# Nanobody design against an archaeal helix-turn-helix regulator

The target is a helix-turn-helix transcriptional regulator from a Euryarchaeota archaeon, possibly one domain of the full protein. The binder is a 116-residue nanobody, and both chains are numbered sequentially, without an antibody numbering scheme. Every structure and binding outcome here is computed, with no experimental measurement behind it.

Target sequence: MATRKAHATARRASGIGLPDSPEGSNGCQVGDLFHLLGKTHVLDILHVFTGEGSGPRRFVELQAQLSMSPNTLSDRLKDLVGAGLLSRTAYNEIPPRVDYEATAKAVDLQPVFLTLREWAEKHNLKPEPPKVVVAAG

Starting binder: QVQLQESGGGLVQAGGSLRLSCAASGNISGINSMGWYRQAPGKEREFVAGILDDRTKYADSVKGRFTISRDNAKNTVYLQMNSLKPEDTAVYYCAAWDGFYGPPYWGQGTQVTVSS

The site spans helices, strands and a loop. In the starting model, the target loop from Asn92 to Pro96 meets binder Ser33 in CDR1, Phe47 in the framework, Leu52, Arg55 and Lys57 in CDR2, and Trp97 in CDR3. Further along CDR3, the binder reaches the target's helical Phe59 and Lys78 and its strand residues Arg88 and Tyr100.

Each mutant is made from the running best and compared with it. Changes always refer to binder residues.

## CDR3 beside the target helices

Changing Gly102 to Asp in CDR3 improves predicted binding. The glycine only grazes target Phe59, whereas the aspartate rests against that ring and hydrogen-bonds through its backbone to target Ser74. The added side chain probably helps seat this stretch of CDR3. The mutant becomes the running best.

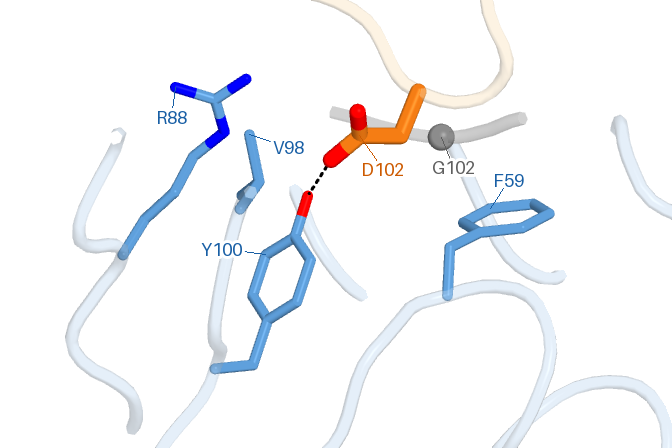
Gly102 to Asp near target Phe59, Arg88, Val98 and Tyr100, with the old side chain gray, the new one orange and target residues blue. Each close-up shows one of several predicted models, with close polar atoms joined by dashes; a bond that most other predictions lack is treated as absent in the text.

With Asp102 to Ser, the binder is predicted to hold the target less tightly. Serine keeps the contact with target Phe59 but loses the bond to Ser74. Since that bond comes from the binder's backbone, the side chain may matter indirectly, by positioning the loop. Asp102 stays.

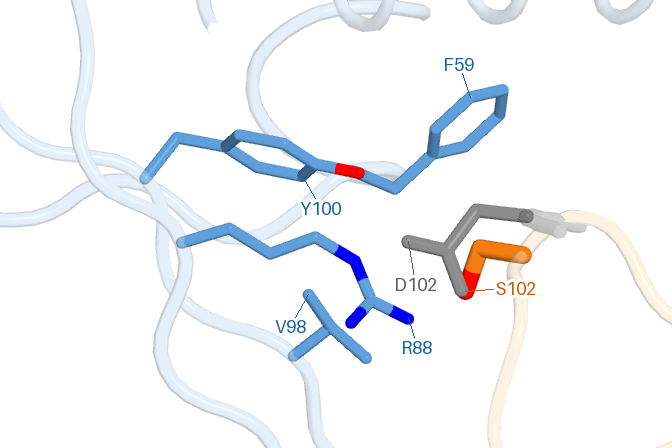
Asp102 to Ser beside target Phe59, Arg88, Val98 and Tyr100.

## The three CDRs across the loop and strands

Against the running best, Leu52 to Val in CDR2 together with Asp102 to Ser sharply lowers predicted affinity. The model cannot place this mutant reliably. Ser102 alone costs less, which implicates Val52, at least in this pairing. Leucine lies against target Asn92 and Ile94, and the shorter valine may not reach them.

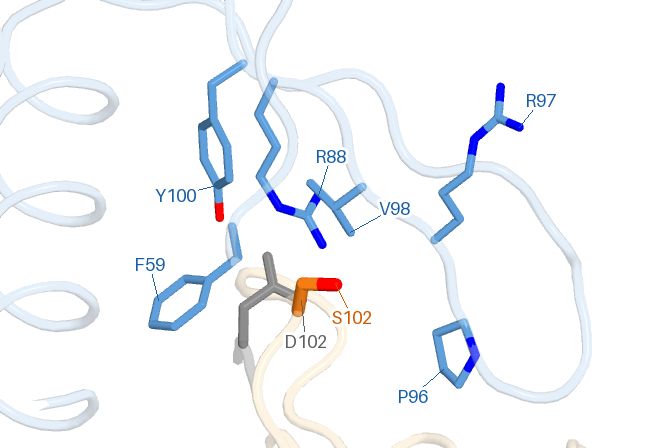
Asp102 to Ser in the double mutant, with target Phe59, Arg88, Val98 and Tyr100.

The mutant combining Ser33 to Glu, Phe100 to Ile and Asp102 to Glu is judged much worse in predicted binding. No dependable pose emerges. In the running best, binder Ser33 touches target Pro96, and binder Phe100 brushes target Arg88. A charge beside the proline could be unfavorable, as could a longer acid at 102, but the effects cannot be separated.

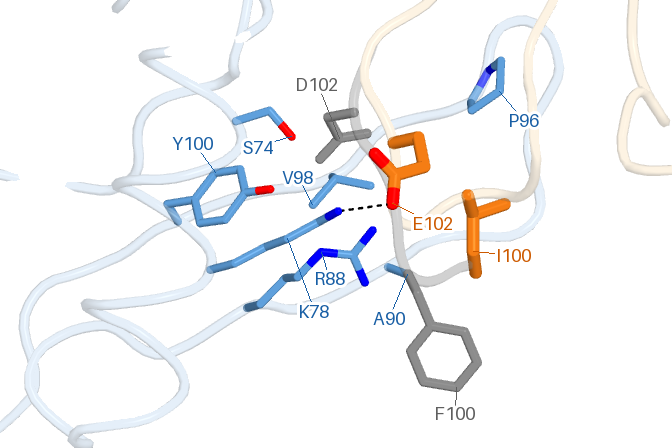
Asp102 to Glu and Phe100 to Ile, with target Ser74, Lys78, Arg88 and Tyr100.

As a result of Ser33 to Asn, Gly50 to Pro and Phe100 to Val, computed affinity falls steeply. The binder's position is again uncertain. Gly50 sits in CDR2, just within reach of target Ile94, and a proline there would constrain the backbone and remove an amide hydrogen. That is a plausible cause, though either companion change could contribute.

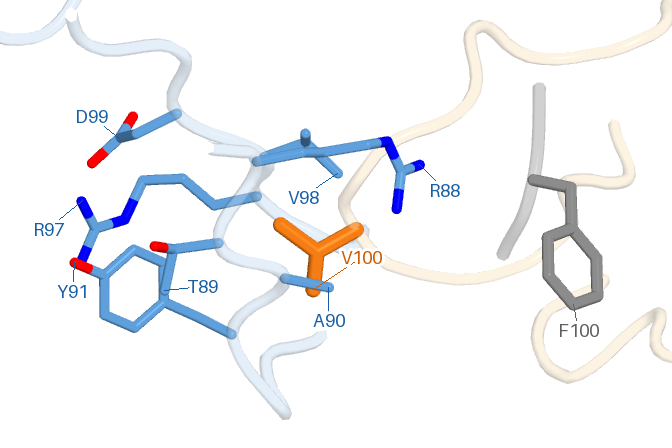
Phe100 to Val, overlaid on the earlier design's pose, with target Arg88, Ala90 and Val98.

When Arg55 and Asp102 both change to Leu, predicted binding drops a long way. There is no trustworthy complex to inspect. In the running best, binder Arg55 hydrogen-bonds to both the backbone and the side chain of target Asn92, which a leucine side chain cannot do. The mutant also gives up the favorable aspartate, so both changes are suspect.

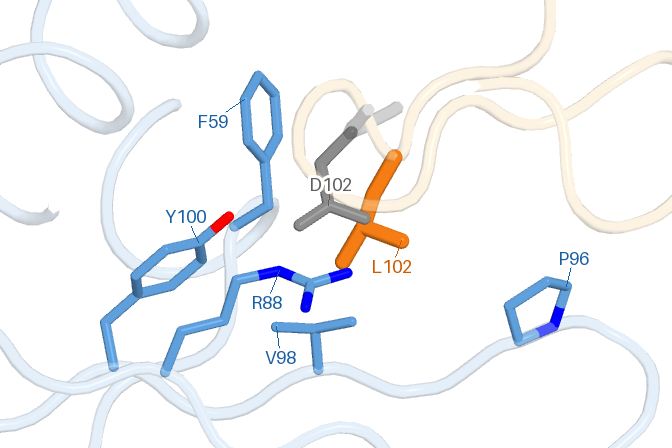
Asp102 to Leu beside target Phe59, Arg88, Val98 and Tyr100.

With Ser33 to Phe and Leu52 to Arg, the modelled binder grips the target more tightly. Phe33 keeps the contact with target Pro96, offering an aromatic face of the kind that suits proline rings. Arg52 preserves leucine's contacts with target Asn92 and Ile94 and adds hydrogen bonds to the backbone of Tyr91 and Glu93. Binder Trp97, meanwhile, trades target Pro95 for Val98.

Arginine seems well matched to this loop, with a long stem for nonpolar contact and a tip that donates to backbone carbonyls. Neither change is tested alone, and both carry into the new running best.

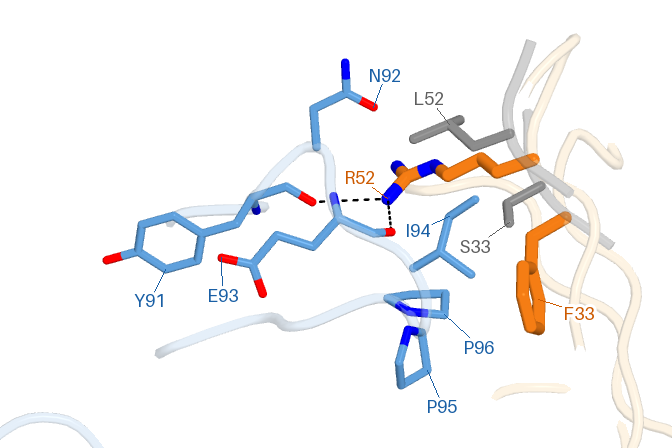
Leu52 to Arg and Ser33 to Phe along the target loop, from Tyr91 to Pro96.

Relative to that design, Gly50 to Asp with Tyr101 to Glu greatly reduces predicted affinity. The model finds no convincing pose. Binder Tyr101 lies against target Lys78, so an acid might seem a natural partner, but the change removes a broad aromatic surface. Asp50 also puts a charge near the nonpolar target Ile94. Either could account for the loss.

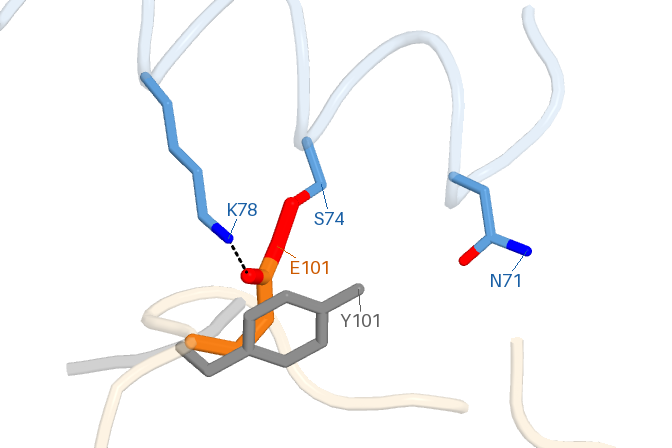
Tyr101 to Glu near target Asn71, Ser74 and Lys78.

The mutant carrying Phe100 to Val and Asp102 to Asn comes out worse in predicted binding. In the running best, binder Phe100 now makes a backbone hydrogen bond to target Arg88, and Asp102 forms a salt bridge with the same arginine. Val100 hardly meets Arg88. Neutral Asn102 keeps the Phe59 contact and a hydrogen bond to target Tyr100, but loses the salt bridge and the Ser74 bond. Binder Arg55 also lets go of the target Asn92 backbone. The weakened hold on Arg88 is a likely cause, and both changes have a part in it.

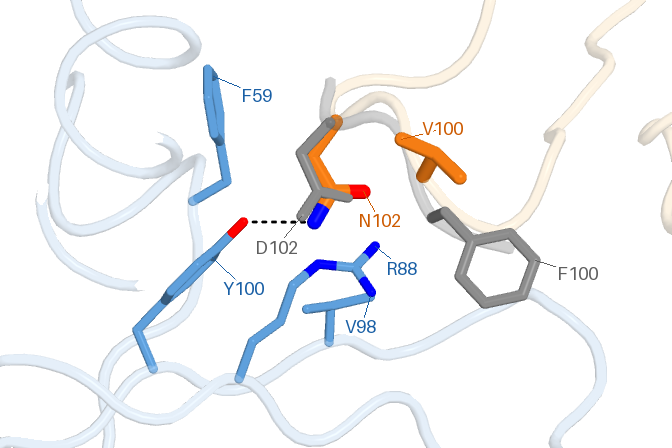
Asp102 to Asn and Phe100 to Val, with target Phe59, Arg88, Val98 and Tyr100.

Following Arg55 to Ser, expected affinity decreases. The hydrogen bonds from this position to target Asn92 disappear, leaving only a glancing contact with Ile94. Binder Arg52 picks up a bond to Asn92 but drops its bond to the Tyr91 backbone. Binder Phe33 spreads onto target Ile94 and Pro95, while Trp97 leaves Val98. These rearrangements apparently cannot replace the arginine's reach, and Arg55 stays.

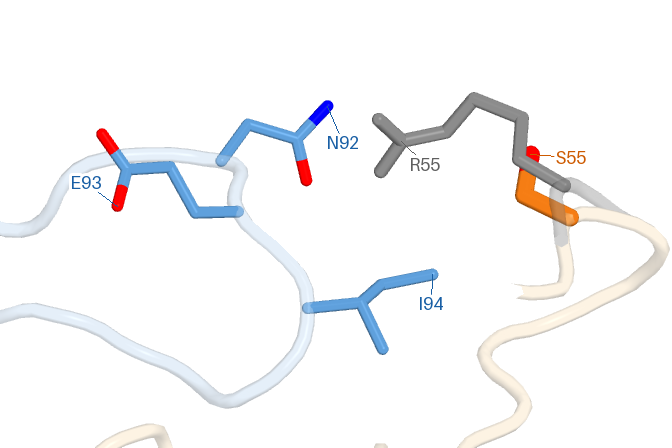
Arg55 to Ser beside target Asn92, Glu93 and Ile94.

## CDR3 between helix and strand

With Tyr101 to Trp, Asp102 to Gly and Pro103 to Ile, predicted binding goes up. Where the tyrosine touches only target Lys78, Trp101 lies against Lys78, Val81, Arg88 and Tyr100, and its backbone hydrogen-bonds to that target tyrosine. Ile103 keeps the contact with target Phe59 and exchanges Pro70 for Ser74. At the target loop, binder Phe33 gains Ile94 and Pro95, and Arg52 gains Pro96.

There are costs. Gly102 gives up the aspartate's salt bridge and hydrogen bonds, binder Gly99 loses its backbone bond to target Arg88, and binder Trp97 leaves Val98. The large indole probably compensates by filling the space between helix and strand, perhaps helped by glycine's flexibility, but no mutant isolates these changes. All three enter the running best, so the earlier benefit of Asp102 appears to depend on its neighbors.

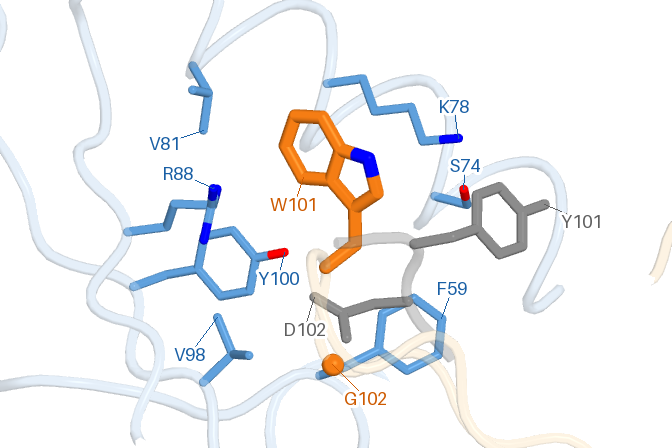
Tyr101 to Trp and Asp102 to Gly, with target Phe59, Lys78, Val81, Arg88 and Tyr100.

## CDR2 and CDR1 around the target loop

Compared with the running best, the trio of Gly50 to Met, Thr56 to Ser and Gly99 to Tyr lowers modelled affinity substantially. Met50 gains contact with target Ile94 and Pro95, and Tyr99 touches Pro96 and hydrogen-bonds to the Tyr91 backbone. Ser56 loses threonine's marginal contact with Ile94. Binder Arg52, however, gives up its bonds to the Tyr91 and Glu93 backbone for one to Asn92, and Phe33 loses Pro95. The added bulk seems to displace interactions worth more than those it creates.

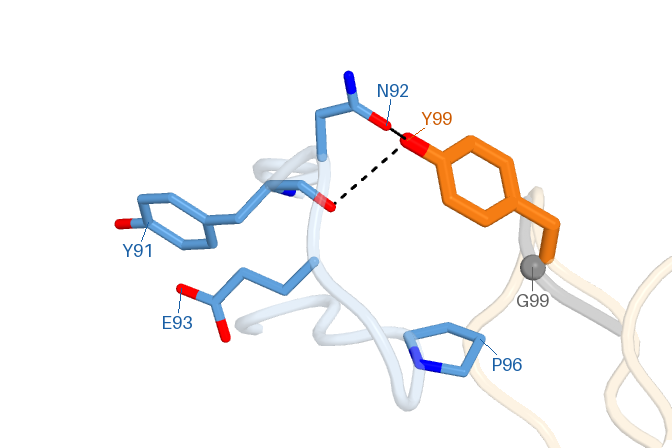
Gly99 to Tyr near target Tyr91, Asn92, Glu93 and Pro96.

The Asp54 to Gly mutant is judged about equivalent in predicted binding. Neither residue at this CDR2 position makes lasting contact with the target, which fits the result. The running best keeps Asp54.

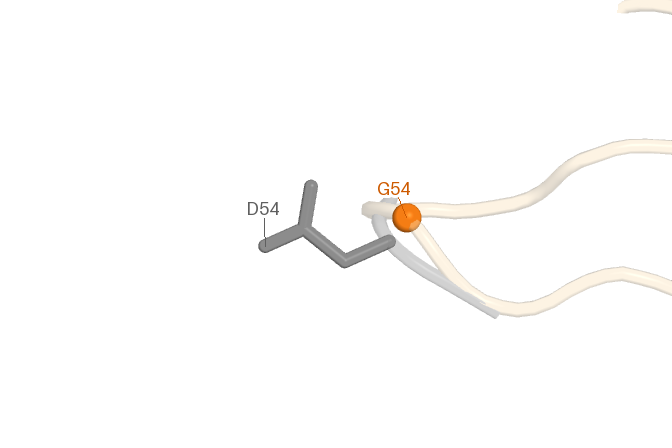
Asp54 to Gly, with no target residue close enough to be drawn.

After Ile28 to Thr, computed affinity holds roughly level. This CDR1 position stays clear of the target with either side chain, so the added polarity probably goes unnoticed at the interface. Ile28 remains.

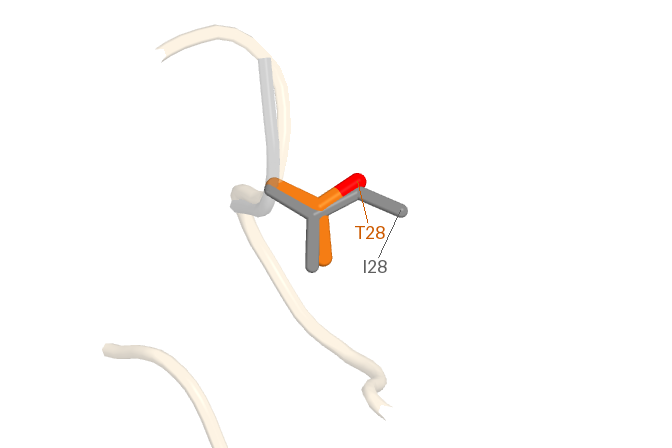
Ile28 to Thr, with no target residue in the immediate vicinity.

## CDR3 and the glycines at the interface

Changing Trp101 to Pro sends predicted binding far down. The model no longer settles on a pose. Proline cannot span target Lys78, Val81, Arg88 and Tyr100 as the indole does, and it restricts a backbone that hydrogen-bonds to the target. This single change shows that the position is sensitive, without separating lost surface from altered loop shape.

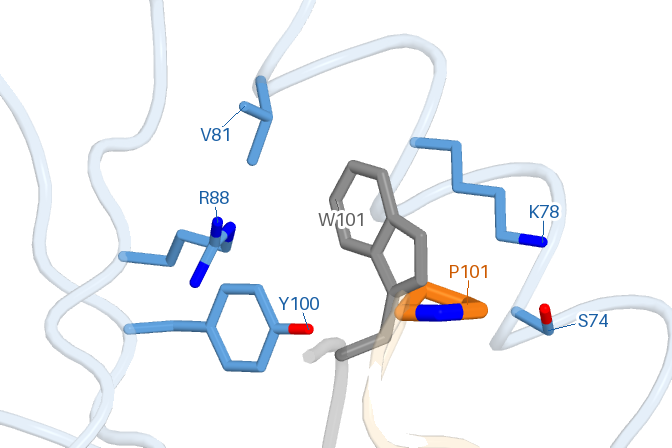
Trp101 to Pro, overlaid on the earlier design's pose, with target Lys78, Val81, Arg88 and Tyr100.

With Gly50 to Phe, Trp101 to Gln and Ile103 to Trp, the binder is expected to bind much less tightly. Its placement is unreliable. Glutamine removes the aromatic surface at 101, while the new rings at 50 and 103 may crowd target Ile94 and Phe59, respectively. Moving tryptophan along the loop does not rescue this combination.

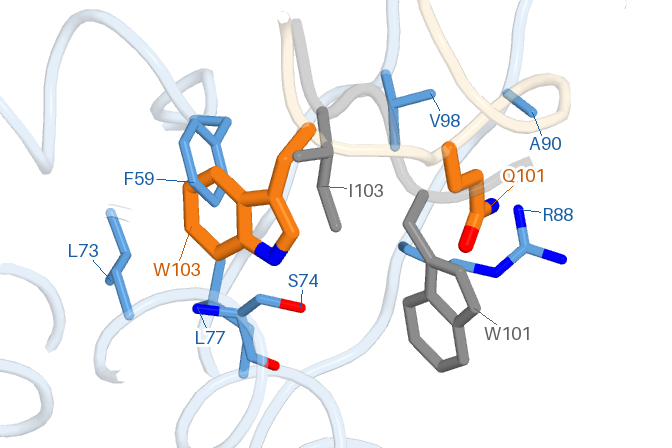
Ile103 to Trp and Trp101 to Gln, overlaid on the earlier design's pose, with target Phe59, Ser74, Leu77 and Arg88.

From the same baseline, Gly99 to Ala with Gly102 to Leu cuts predicted affinity heavily. No clear binding arrangement results. Binder Gly99 skims target Ala90, Pro96 and Val98, and Gly102 skims Phe59 and Val98. Such light contacts need not mean spare room, since these glycines may let CDR3 bend close to the target.

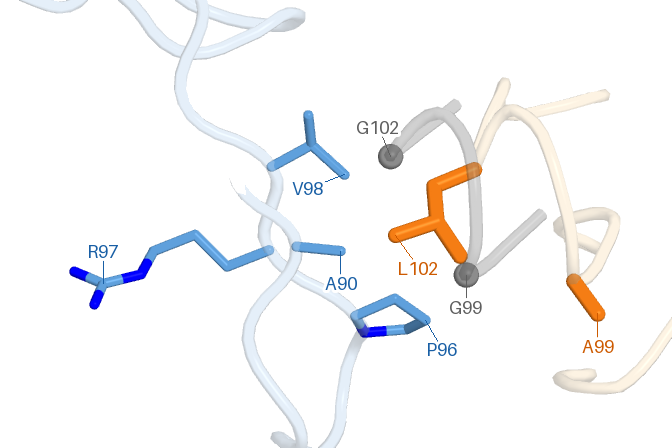
Gly102 to Leu and Gly99 to Ala near target Ala90, Pro96 and Val98.

The mutant with Phe33 to Ala, Gly50 to Tyr and Gly102 to Ile fares far worse in predicted binding. It too lacks a credible pose. Alanine removes the ring that covers target Ile94, Pro95 and Pro96, while both glycines gain bulky side chains. Lost contact and crowding are both possible explanations.

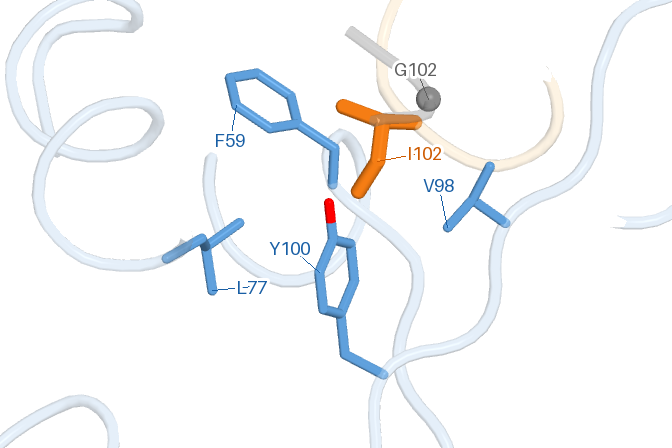
Gly102 to Ile, overlaid on the earlier design's pose, with target Phe59, Leu77, Val98 and Tyr100.

## The whole interface

The best design overall carries Ser33 to Phe, Leu52 to Arg, Tyr101 to Trp and Pro103 to Ile, with position 102 back at its original glycine. Its predicted binding is far better than that of the starting nanobody, and its interface is modelled with confidence.

Final binder: QVQLQESGGGLVQAGGSLRLSCAASGNISGINFMGWYRQAPGKEREFVAGIRDDRTKYADSVKGRFTISRDNAKNTVYLQMNSLKPEDTAVYYCAAWDGFWGIPYWGQGTQVTVSS

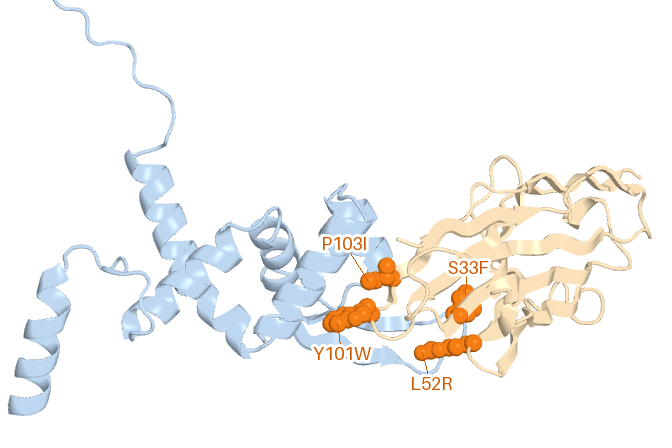
The final complex, with the target pale blue, the binder pale orange and side chains that differ from the start shown as orange spheres.

## What the target wants

At the target loop, the predictions favor aromatic cover for Ile94, Pro95 and Pro96, supplied between them by binder Phe33, Tyr37, Phe47 and Trp97. They also favor long hydrogen-bond donors in CDR2. Binder Arg52 reaches the backbone of target Tyr91 and Glu93, Arg55 holds Asn92, and Lys57 bonds to the Ile94 backbone. Of these donors, only Arg55 is tested by a single change.

Across the helices and strands, the models favor a large aromatic at binder 101, with tryptophan meeting target Lys78, Val81, Arg88 and Tyr100. Binder Phe100 holds target Arg88, and the nonpolar Ile103 and Pro104 cover target Phe59. At binder 102, aspartate is favored alongside Tyr101 and Pro103, while glycine serves alongside Trp101 and Ile103.

The predictions argue against shortening binder Arg55 or putting proline at 101. Replacing Gly50 or Gly99, or placing a bulky hydrophobic residue at 102, also looks risky, although that evidence comes entirely from combined changes. Binder positions 28 and 54 each tolerate the one substitution tried, with no predicted gain.